Fitting a nanobody to a YkgJ family cysteine cluster protein

How do you grip a surface that is oily and charged at once? This site, on a YkgJ family cysteine cluster protein from a Candidatus Bathyarchaeota archaeon, is mostly helical, with leucines and isoleucines lying beside lysines and glutamates. A binder has to cover the former without stranding the latter away from water.

The target sequence, possibly a single domain, is: MHCLHCGKCCHRTEMELSLKDIQRLASAGFRPEDFITVHGDVPRLRNVNGWCYFYDPFKRRCKAYKLRPLGCRIYPVIYVEGEGFTLDKLCPMRHTVSEKEFKLKAKTLKKLLAKIDLERKAFLTLL

The starting nanobody is: QVQLVESGGGSVQPGESLRLSCQASGRFFSIMSMAWYRQAPGKQRELVARIGLFGKTKYGDSAWGRFTISRDNTRNTVYLQMTSLNVEDTAVYYCNGRALIYTGDAEVGDYWGRGTQVTVSS

Co-folded model of the target and the binder:
């Protein structure tokens, strides 16, 4: 997949975080209270003025790109309830995702979502 | 594995203050819920204070406005500031950390330090 850094996926993001994602970002000096919001008992990337905390819409860059959550690395492959794994229509470069890349990323996303679901109960006790 | 090492315990007179520190090994401190527990002779271990990932605090009855828990993620350290100590605060104080453990299911596990003695006597 060829990313243009357009930031469309970073506008009003709903990206869920694993504890491993949180640990990686926190170990790099980002404060959890700044980049995390909790919704539906799941930690998610926080938006500031409609944009992901890490995305600068003027520079068109993510300031944590090398450390970005696994879900951001898998994007534009997403899971939609009732539809299953698909390509997000918001991504203008979704057509650059090959069938092989889609299948690999869908497997990774399935494991990630299962991990986040398992972590959900434990995460609440860490608050 | 996470190792927790307490320090700052000692003997003091009633009304004095102590600050306990707990240093955690490893890279996972910032995603651990941290706490102080204490155990006096012949009593069960009881929660003194807990601080979560985002700094939210919870205090046990024994702390009653006299103790303050805080954390410094850059130093992998949690603190317990104790003021207005009395003889009933005499106990071994234990650092506790809660983290995810994967044993087939995602479960919350506890890590414990060896404890530091606080003795309050006139």
């Amino acid at each position: 997949m060829h990313c243009l850094h357009c930031g469309k996926c970073c506008h009003r993001t709903e990206m869920e975080l694993s504890l491993k994602d949180i640990q990686r970002l926190a170990s790099a000096g980002f404060r959890p209270e700044d980049f995390i919001t909790v919704h539906g008992d799941v930690p998610r990337l926080r938006n500031v003025n409609g944009w992901c905390y890490f995305y600068d819409p003027f520079k068109r860059r993510c300031k944590a790109y090398k450390l970005r959550p696994l879900g951001c690395r898998i994007y534009p492959v997403i899971y939609v309830e009732g539809e299953g794994f698909t390509l997000d229509k918001l991504c203008p470069m979704r057509h650059t995702v090959s069938e092989k890349e889609f299948k690999l990323k869908a497997k990774t996303l399935k494991k990630l979502l299962a991990k986040i679901d398992l972590e959900r109960k434990a995460f609440l006790t860490l608050l | 594995q996470v190792q927790l090492v307490e320090s700052g315990g000692g003997s003091v007179q009633p009304g004095e203050s102590l600050r306990l520190s707990c240093q955690a090994s490893g890279r996972f401190f910032s995603i651990m819920s941290m706490a102080w527990y204490r155990q006096a002779p012949g009593k069960q271990r009881e929660l003194v204070a807990r601080i979560g990932l985002f700094g939210k605090t919870k205090y046990g009855d024994s702390a009653w406005g006299r103790f303050t828990i805080s954390r410094d993620n850059t130093r992998n350290t949690v603190y317990l500031q104790m003021t207005s100590l009395n003889v009933e605060d005499t106990a071994v104080y234990y650092c506790n950390g809660r983290a995810l453990i994967y044993t087939g299911d995602a479960e919350v596990g506890d890590y414990w330090g060896r404890g530091t003695q606080v003795t309050v006597s006139s």

Every structure and binding outcome here is computed, with nothing measured. Numbering runs sequentially along each chain, without an antibody numbering scheme, and residues belong to the binder unless marked as the target's. Each step modifies the working design, the best so far.

Step 1. Problem: Before ordering a variant with serine 30 to lysine and leucine 100 to serine, should we expect better or worse binding? Solution: Far worse, by prediction, so the starting design stays. Leu100, in the CDR3 loop, rests against target Leu19, Glu119 and Ala122, while Ser30 in CDR1 only grazes target Ala26 and Pro32. The variant has no reliable modelled pose. Losing leucine's nonpolar bulk is a plausible cause, but either replacement could contribute.

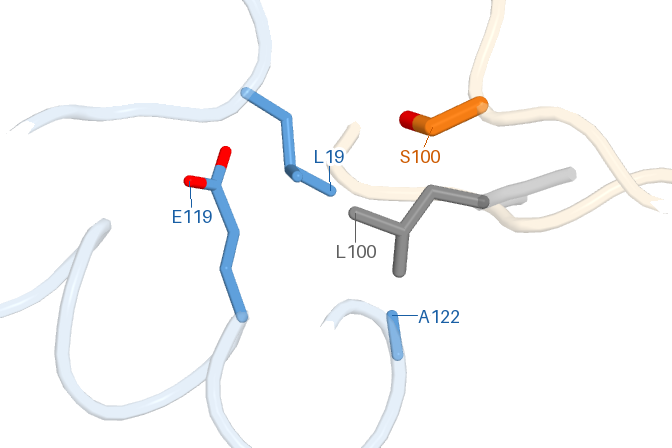
Leucine 100 to serine near target Leu19, Glu119 and Ala122, with the old side chain gray, the new one orange and target residues blue. Throughout, dashed lines are the polar contacts of just the one model drawn; the text goes by what most predictions agree on, which may be fewer bonds.

Step 2. Problem: Do serine 33 to alanine and leucine 100 to tyrosine impair predicted binding? Solution: No, predicted binding improves, and this becomes the working design. Position 33 in CDR1 keeps touching target Leu126. Tyr100 retains target Leu19 and Ala122 and trades Glu119 for Leu126, suggesting that a broad ring suits this patch. Tyr102 also reaches target Lys20 and Gln23, while Ile31 and Val108 lose some packing. Neither replacement can take sole credit.

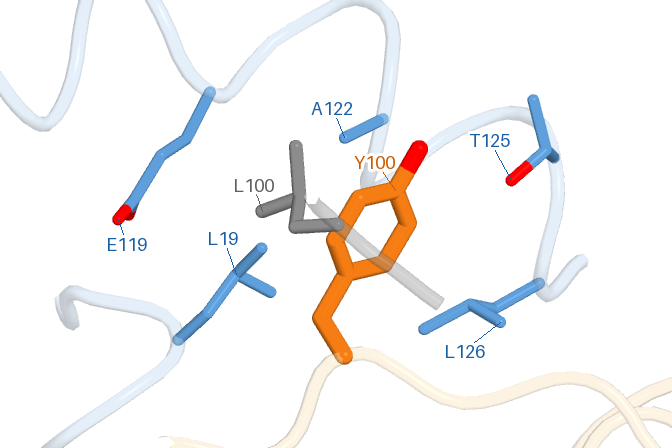
Leucine 100 to tyrosine, with target Leu19, Glu119, Ala122 and Leu126.

Step 3. Problem: What affinity change is expected from arginine 27 to proline, serine 30 to arginine and tyrosine 100 to asparagine? Solution: A predicted decrease, so we keep the working design. Pro27 loses arginine's contact with target Ser27, and Arg30 brings a positive charge close to target Arg31. Asn100 hydrogen bonds to the backbone of target Ala122 but lets go of Leu126. Repulsion and reduced packing may both count against it.

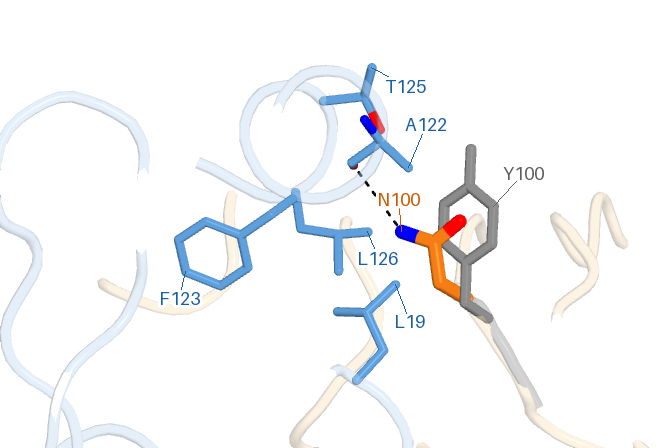
Tyrosine 100 to asparagine, with target Leu19, Ala122 and Leu126.

Step 4. Problem: Which is predicted to bind more strongly, the working design or a variant with leucine 53 to phenylalanine, phenylalanine 54 to leucine and glycine 104 to glutamate? Solution: The variant is predicted to be stronger, and all three replacements carry forward. In CDR2, Phe53 keeps the backbone hydrogen bond and packing with target Leu126 and adds Pro32, Ile36 and Phe123. Leu54 holds target Pro32, Ile36 and Leu127 but gives up Glu33 and Val38. Position 104 in CDR3 makes no lasting contact either way. The CDR2 loop may fit this oily patch better, though the individual effects are unresolved.

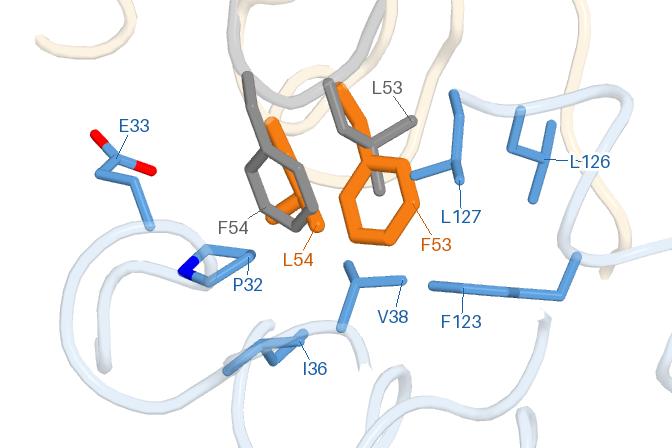
Leucine 53 to phenylalanine and phenylalanine 54 to leucine, with target Pro32, Ile36, Phe123, Leu126 and Leu127.

Step 5. Problem: Is the nanobody predicted to bind better with phenylalanine 28 to arginine, isoleucine 31 to valine and alanine 33 to aspartate? Solution: No, predicted binding is far worse, and we drop all three. Phe28 and Ile31 lie against target Gln23, and Ala33 against target Leu126. With no trustworthy pose for the variant, its contacts are unknown. Burying aspartate's charge against leucine could be costly, as could losing the Phe28 ring.

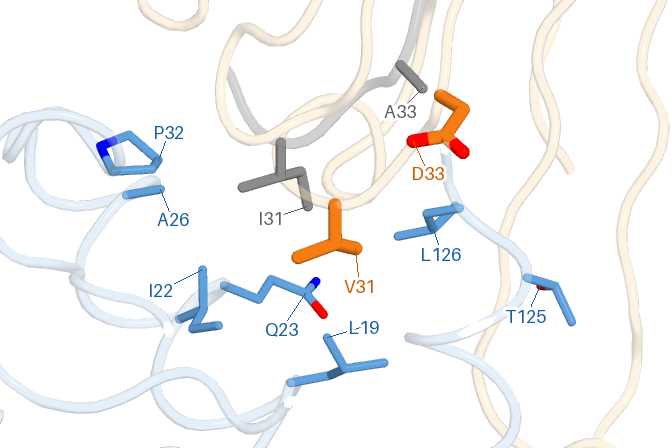
Isoleucine 31 to valine and alanine 33 to aspartate, with target Ile22, Gln23 and Leu126.

Step 6. Problem: Would phenylalanine 53 to tyrosine make the binder better? Solution: Probably not; it looks far worse in the model, so Phe53 stays. Tyrosine keeps the backbone hydrogen bond and the packing on target Pro32, Phe123 and Leu126, losing Ile36. That small shift hardly explains the drop. More likely, the added hydroxyl gives up water and finds no partner among these nonpolar residues.

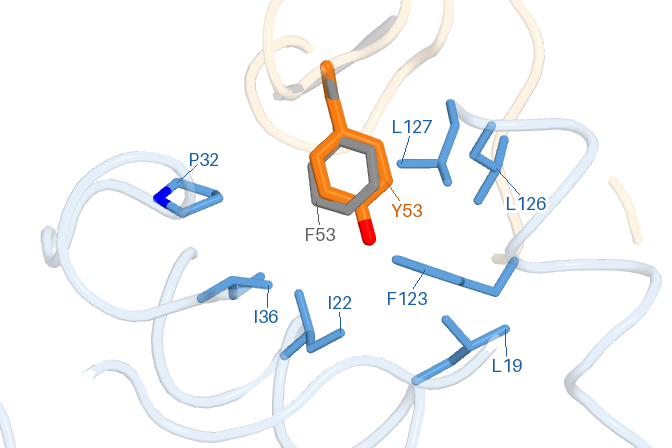
Phenylalanine 53 to tyrosine, with target Pro32, Ile36, Phe123 and Leu126.

Step 7. Problem: Should we expect better or worse binding from phenylalanine 53 to leucine with tyrosine 102 to isoleucine? Solution: Neither; the prediction is about the same, and the working design stands. Leu53 keeps target Phe123 and Leu126 but loses Pro32 and Ile36. In CDR3, Ile102 only brushes target Lys115 and Glu119, where tyrosine engaged Lys20, Gln23 and Lys115. New contacts elsewhere, including Ile31 with target Ile22, may compensate.

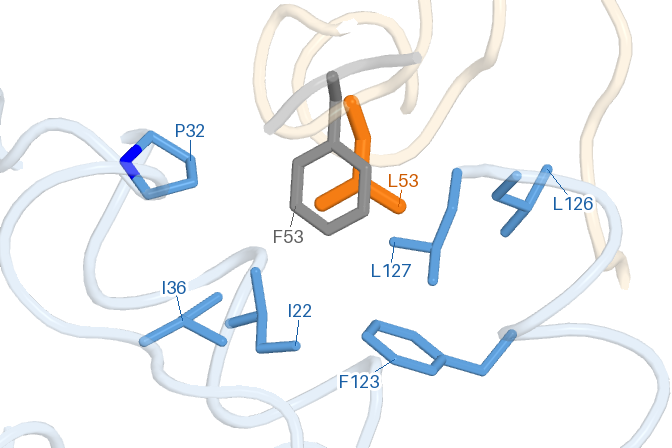
Phenylalanine 53 to leucine, with target Pro32, Ile36, Phe123 and Leu126.

Step 8. Problem: Do isoleucine 31 to threonine and arginine 98 to lysine impair modelled binding? Solution: No, they improve predicted binding, and both join the working design. Thr31 stays against target Gln23, a polar neighbour that may suit it. In CDR3, Lys98 settles against target Thr125, where arginine only skimmed Leu126. Meanwhile Tyr100 exchanges packing on target Ala122 and Leu126 for hydrogen bonds to Gln23, Lys115 and Glu119. The benefit may therefore be indirect, and it belongs to the pair.

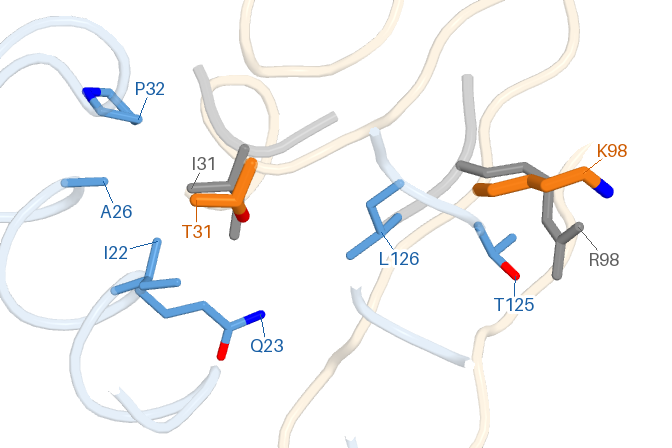
Isoleucine 31 to threonine and arginine 98 to lysine, with target Gln23, Thr125 and Leu126.

Step 9. Problem: What affinity change is expected from phenylalanine 53 to leucine alone? Solution: None to speak of in the prediction, so Phe53 remains. Leucine preserves the backbone hydrogen bond and covers target Pro32, Phe123 and Leu126. It misses target Ile36, just as tyrosine does, yet costs little. This suggests that being nonpolar matters more here than having a ring or reaching Ile36.

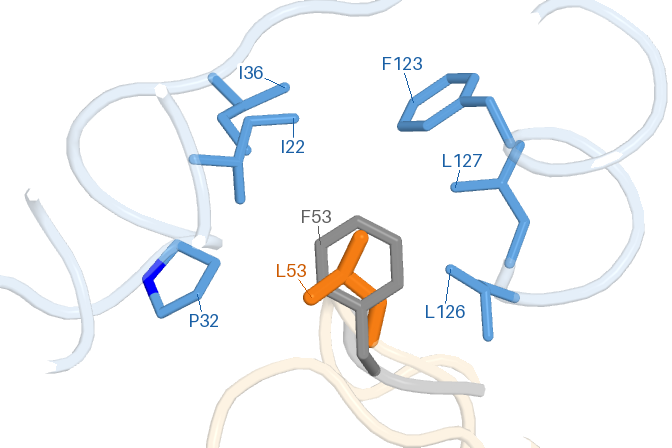
Phenylalanine 53 to leucine, with target Pro32, Ile36, Phe123 and Leu126.

Step 10. Problem: How does a variant with threonine 31 to tyrosine, leucine 54 to valine and tyrosine 100 to glycine rank against the working design? Solution: The working design is predicted to bind far more strongly, and stays. Gly100 keeps a backbone hydrogen bond to target Gln23 but loses Leu19, Lys115 and Glu119. Val54 gives up target Pro32, and Phe53 slips off target Ile36 and Phe123. Tyr31 adds target Ala26 and Val54 gains a backbone bond to target Leu127, but such gains apparently cannot offset the losses.

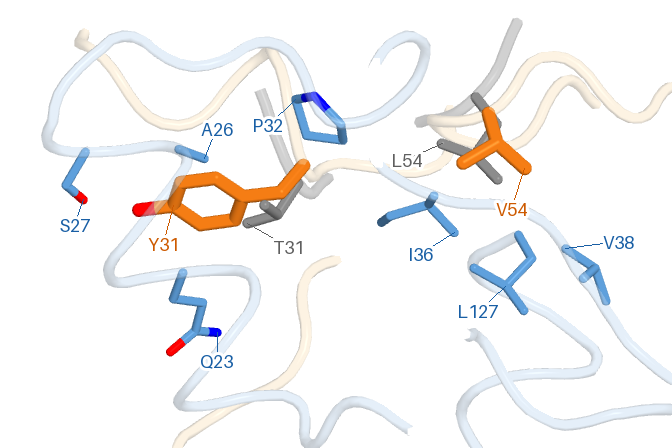
Leucine 54 to valine and threonine 31 to tyrosine, with target Gln23, Ala26, Pro32, Ile36 and Leu127.

Step 11. Problem: Is the nanobody expected to bind better with tyrosine 102 to aspartate? Solution: Yes, the model predicts better binding, and Asp102 enters the working design. By now Tyr102 makes only glancing contact with target Gln23. Aspartate forms salt bridges with target Lys20 and Lys115, and Tyr100 gains packing on target Glu119. The improvement comes from a single replacement, most likely because its negative charge complements the lysines.

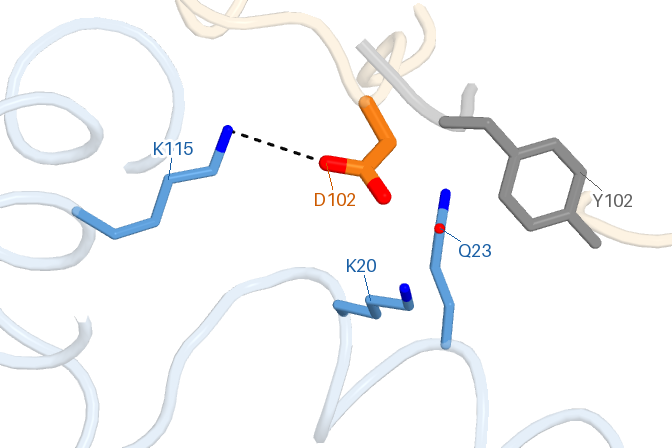
Tyrosine 102 to aspartate, with target Lys20, Gln23 and Lys115.

Step 12. Problem: Would valine 108 to serine make the binder better? Solution: Probably not; predicted binding is far worse, so Val108 stays. This CDR3 valine sits against target Ala122, which the smaller, polar serine scarcely reaches. Phe53 also loses target Leu127, and Ala106 loses target Glu119. Since step 2 improves despite losing the Val108 contact, valine may also matter for holding the loop in shape.

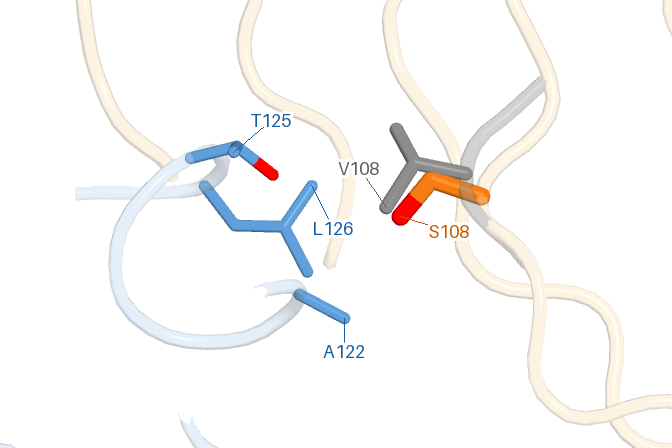
Valine 108 to serine, with target Ala122, Thr125 and Leu126.

Step 13. Problem: Should we expect better or worse binding from threonine 31 to isoleucine with tyrosine 100 to leucine? Solution: Worse; predicted binding drops, and neither is kept. Ile31 adds target Pro32 to its contact with Gln23. Leu100 still lies against target Leu19 and Glu119 but loses the hydrogen bonds to Gln23, Lys115 and Glu119. Asp102 also ends up near the like charge of target Glu119. Tyrosine's polar contacts seem valuable, although position 31 could share the blame.

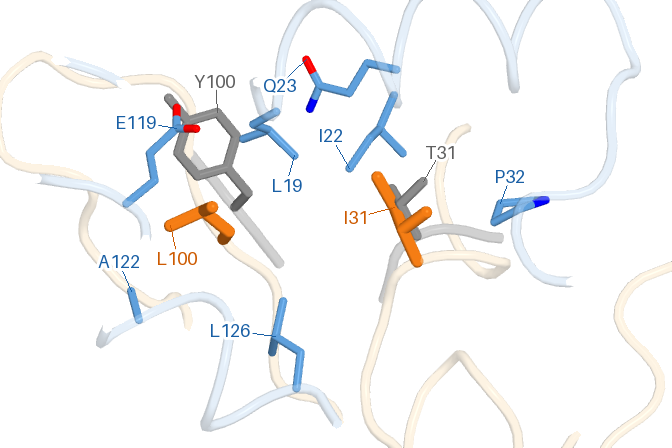
Tyrosine 100 to leucine and threonine 31 to isoleucine, with target Leu19, Gln23, Pro32 and Glu119.

Step 14. Problem: Does glutamate 104 to isoleucine impair computed binding? Solution: No, predicted binding is left intact, and with nothing gained Glu104 stays. Both side chains only graze target Lys115 and Leu118. That probably explains why a charged residue and an oily one serve about equally well.

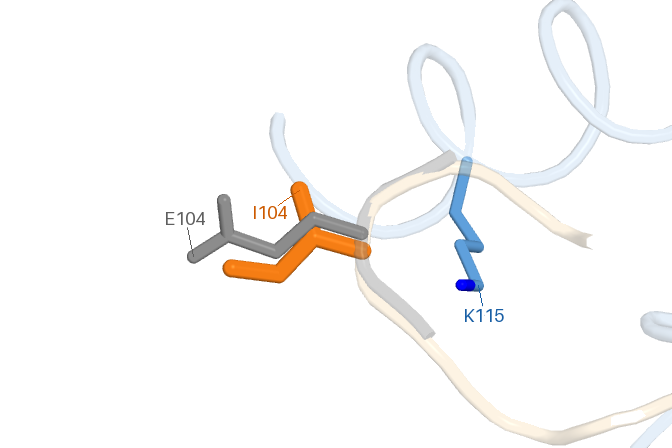
Glutamate 104 to isoleucine, with target Lys115.

Step 15. Problem: What affinity change is expected from phenylalanine 53 to tyrosine with threonine 103 to isoleucine? Solution: A large predicted decrease, leaving the working design unchanged. In CDR3, Ile103 keeps the backbone hydrogen bond to target Lys115 and adds packing on Lys20. Tyr53 again loses target Ile36, while Tyr100 loses its bonds to target Gln23 and Lys115. Step 6 makes the hydroxyl at 53 the leading suspect, without clearing Ile103.

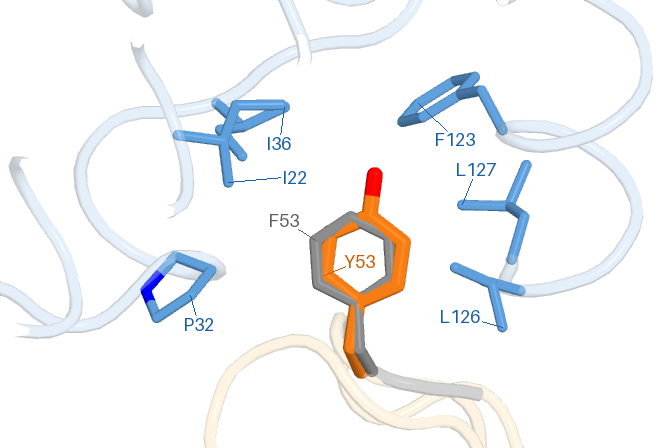
Phenylalanine 53 to tyrosine, with target Pro32, Ile36, Phe123, Leu126 and Leu127.

The best design is the one from step 11, which also carries the replacements from steps 2, 4 and 8. It has a confidently modelled interface and is predicted to bind far better than the start.

Its sequence is: QVQLVESGGGSVQPGESLRLSCQASGRFFSTMAMAWYRQAPGKQRELVARIGFLGKTKYGDSAWGRFTISRDNTRNTVYLQMTSLNVEDTAVYYCNGKAYIDTEDAEVGDYWGRGTQVTVSS

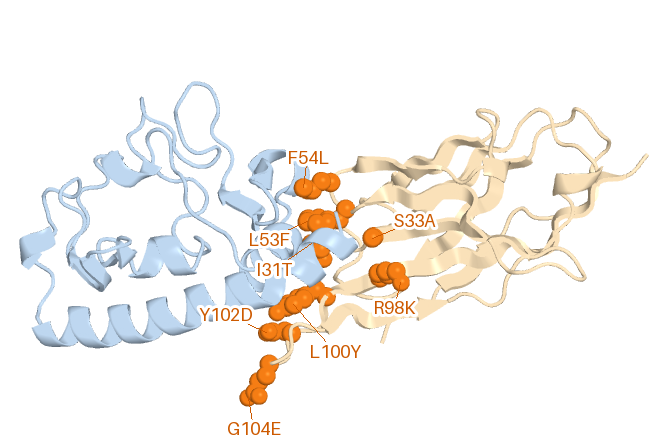
The whole final complex, with the target pale blue, the binder pale orange and side chains that differ from the start as orange spheres.

So what does this target want? The predictions favor nonpolar side chains over the patch formed by target Pro32, Ile36, Phe123, Leu126 and Leu127: phenylalanine or leucine at 53, with leucine at 54 and alanine at 33 alongside. In the model, hydrogen bonds from the backbone of position 53 and from Arg50 help tie down the end of the target's chain. Val108 covers target Ala122, while Phe28 and Thr31 lie against target Gln23.

On the charged side, the predictions favor aspartate at 102, between target Lys20 and Lys115. They also favor tyrosine at 100, which can pack on target Leu19 while hydrogen bonding to Lys115 and Glu119, though it is never changed alone. Position 104 looks tolerant.

The predictions weigh most clearly against tyrosine at 53 and serine at 108. Combined replacements also hint against a smaller residue at 100, a positive charge at 30 and a negative charge at 33.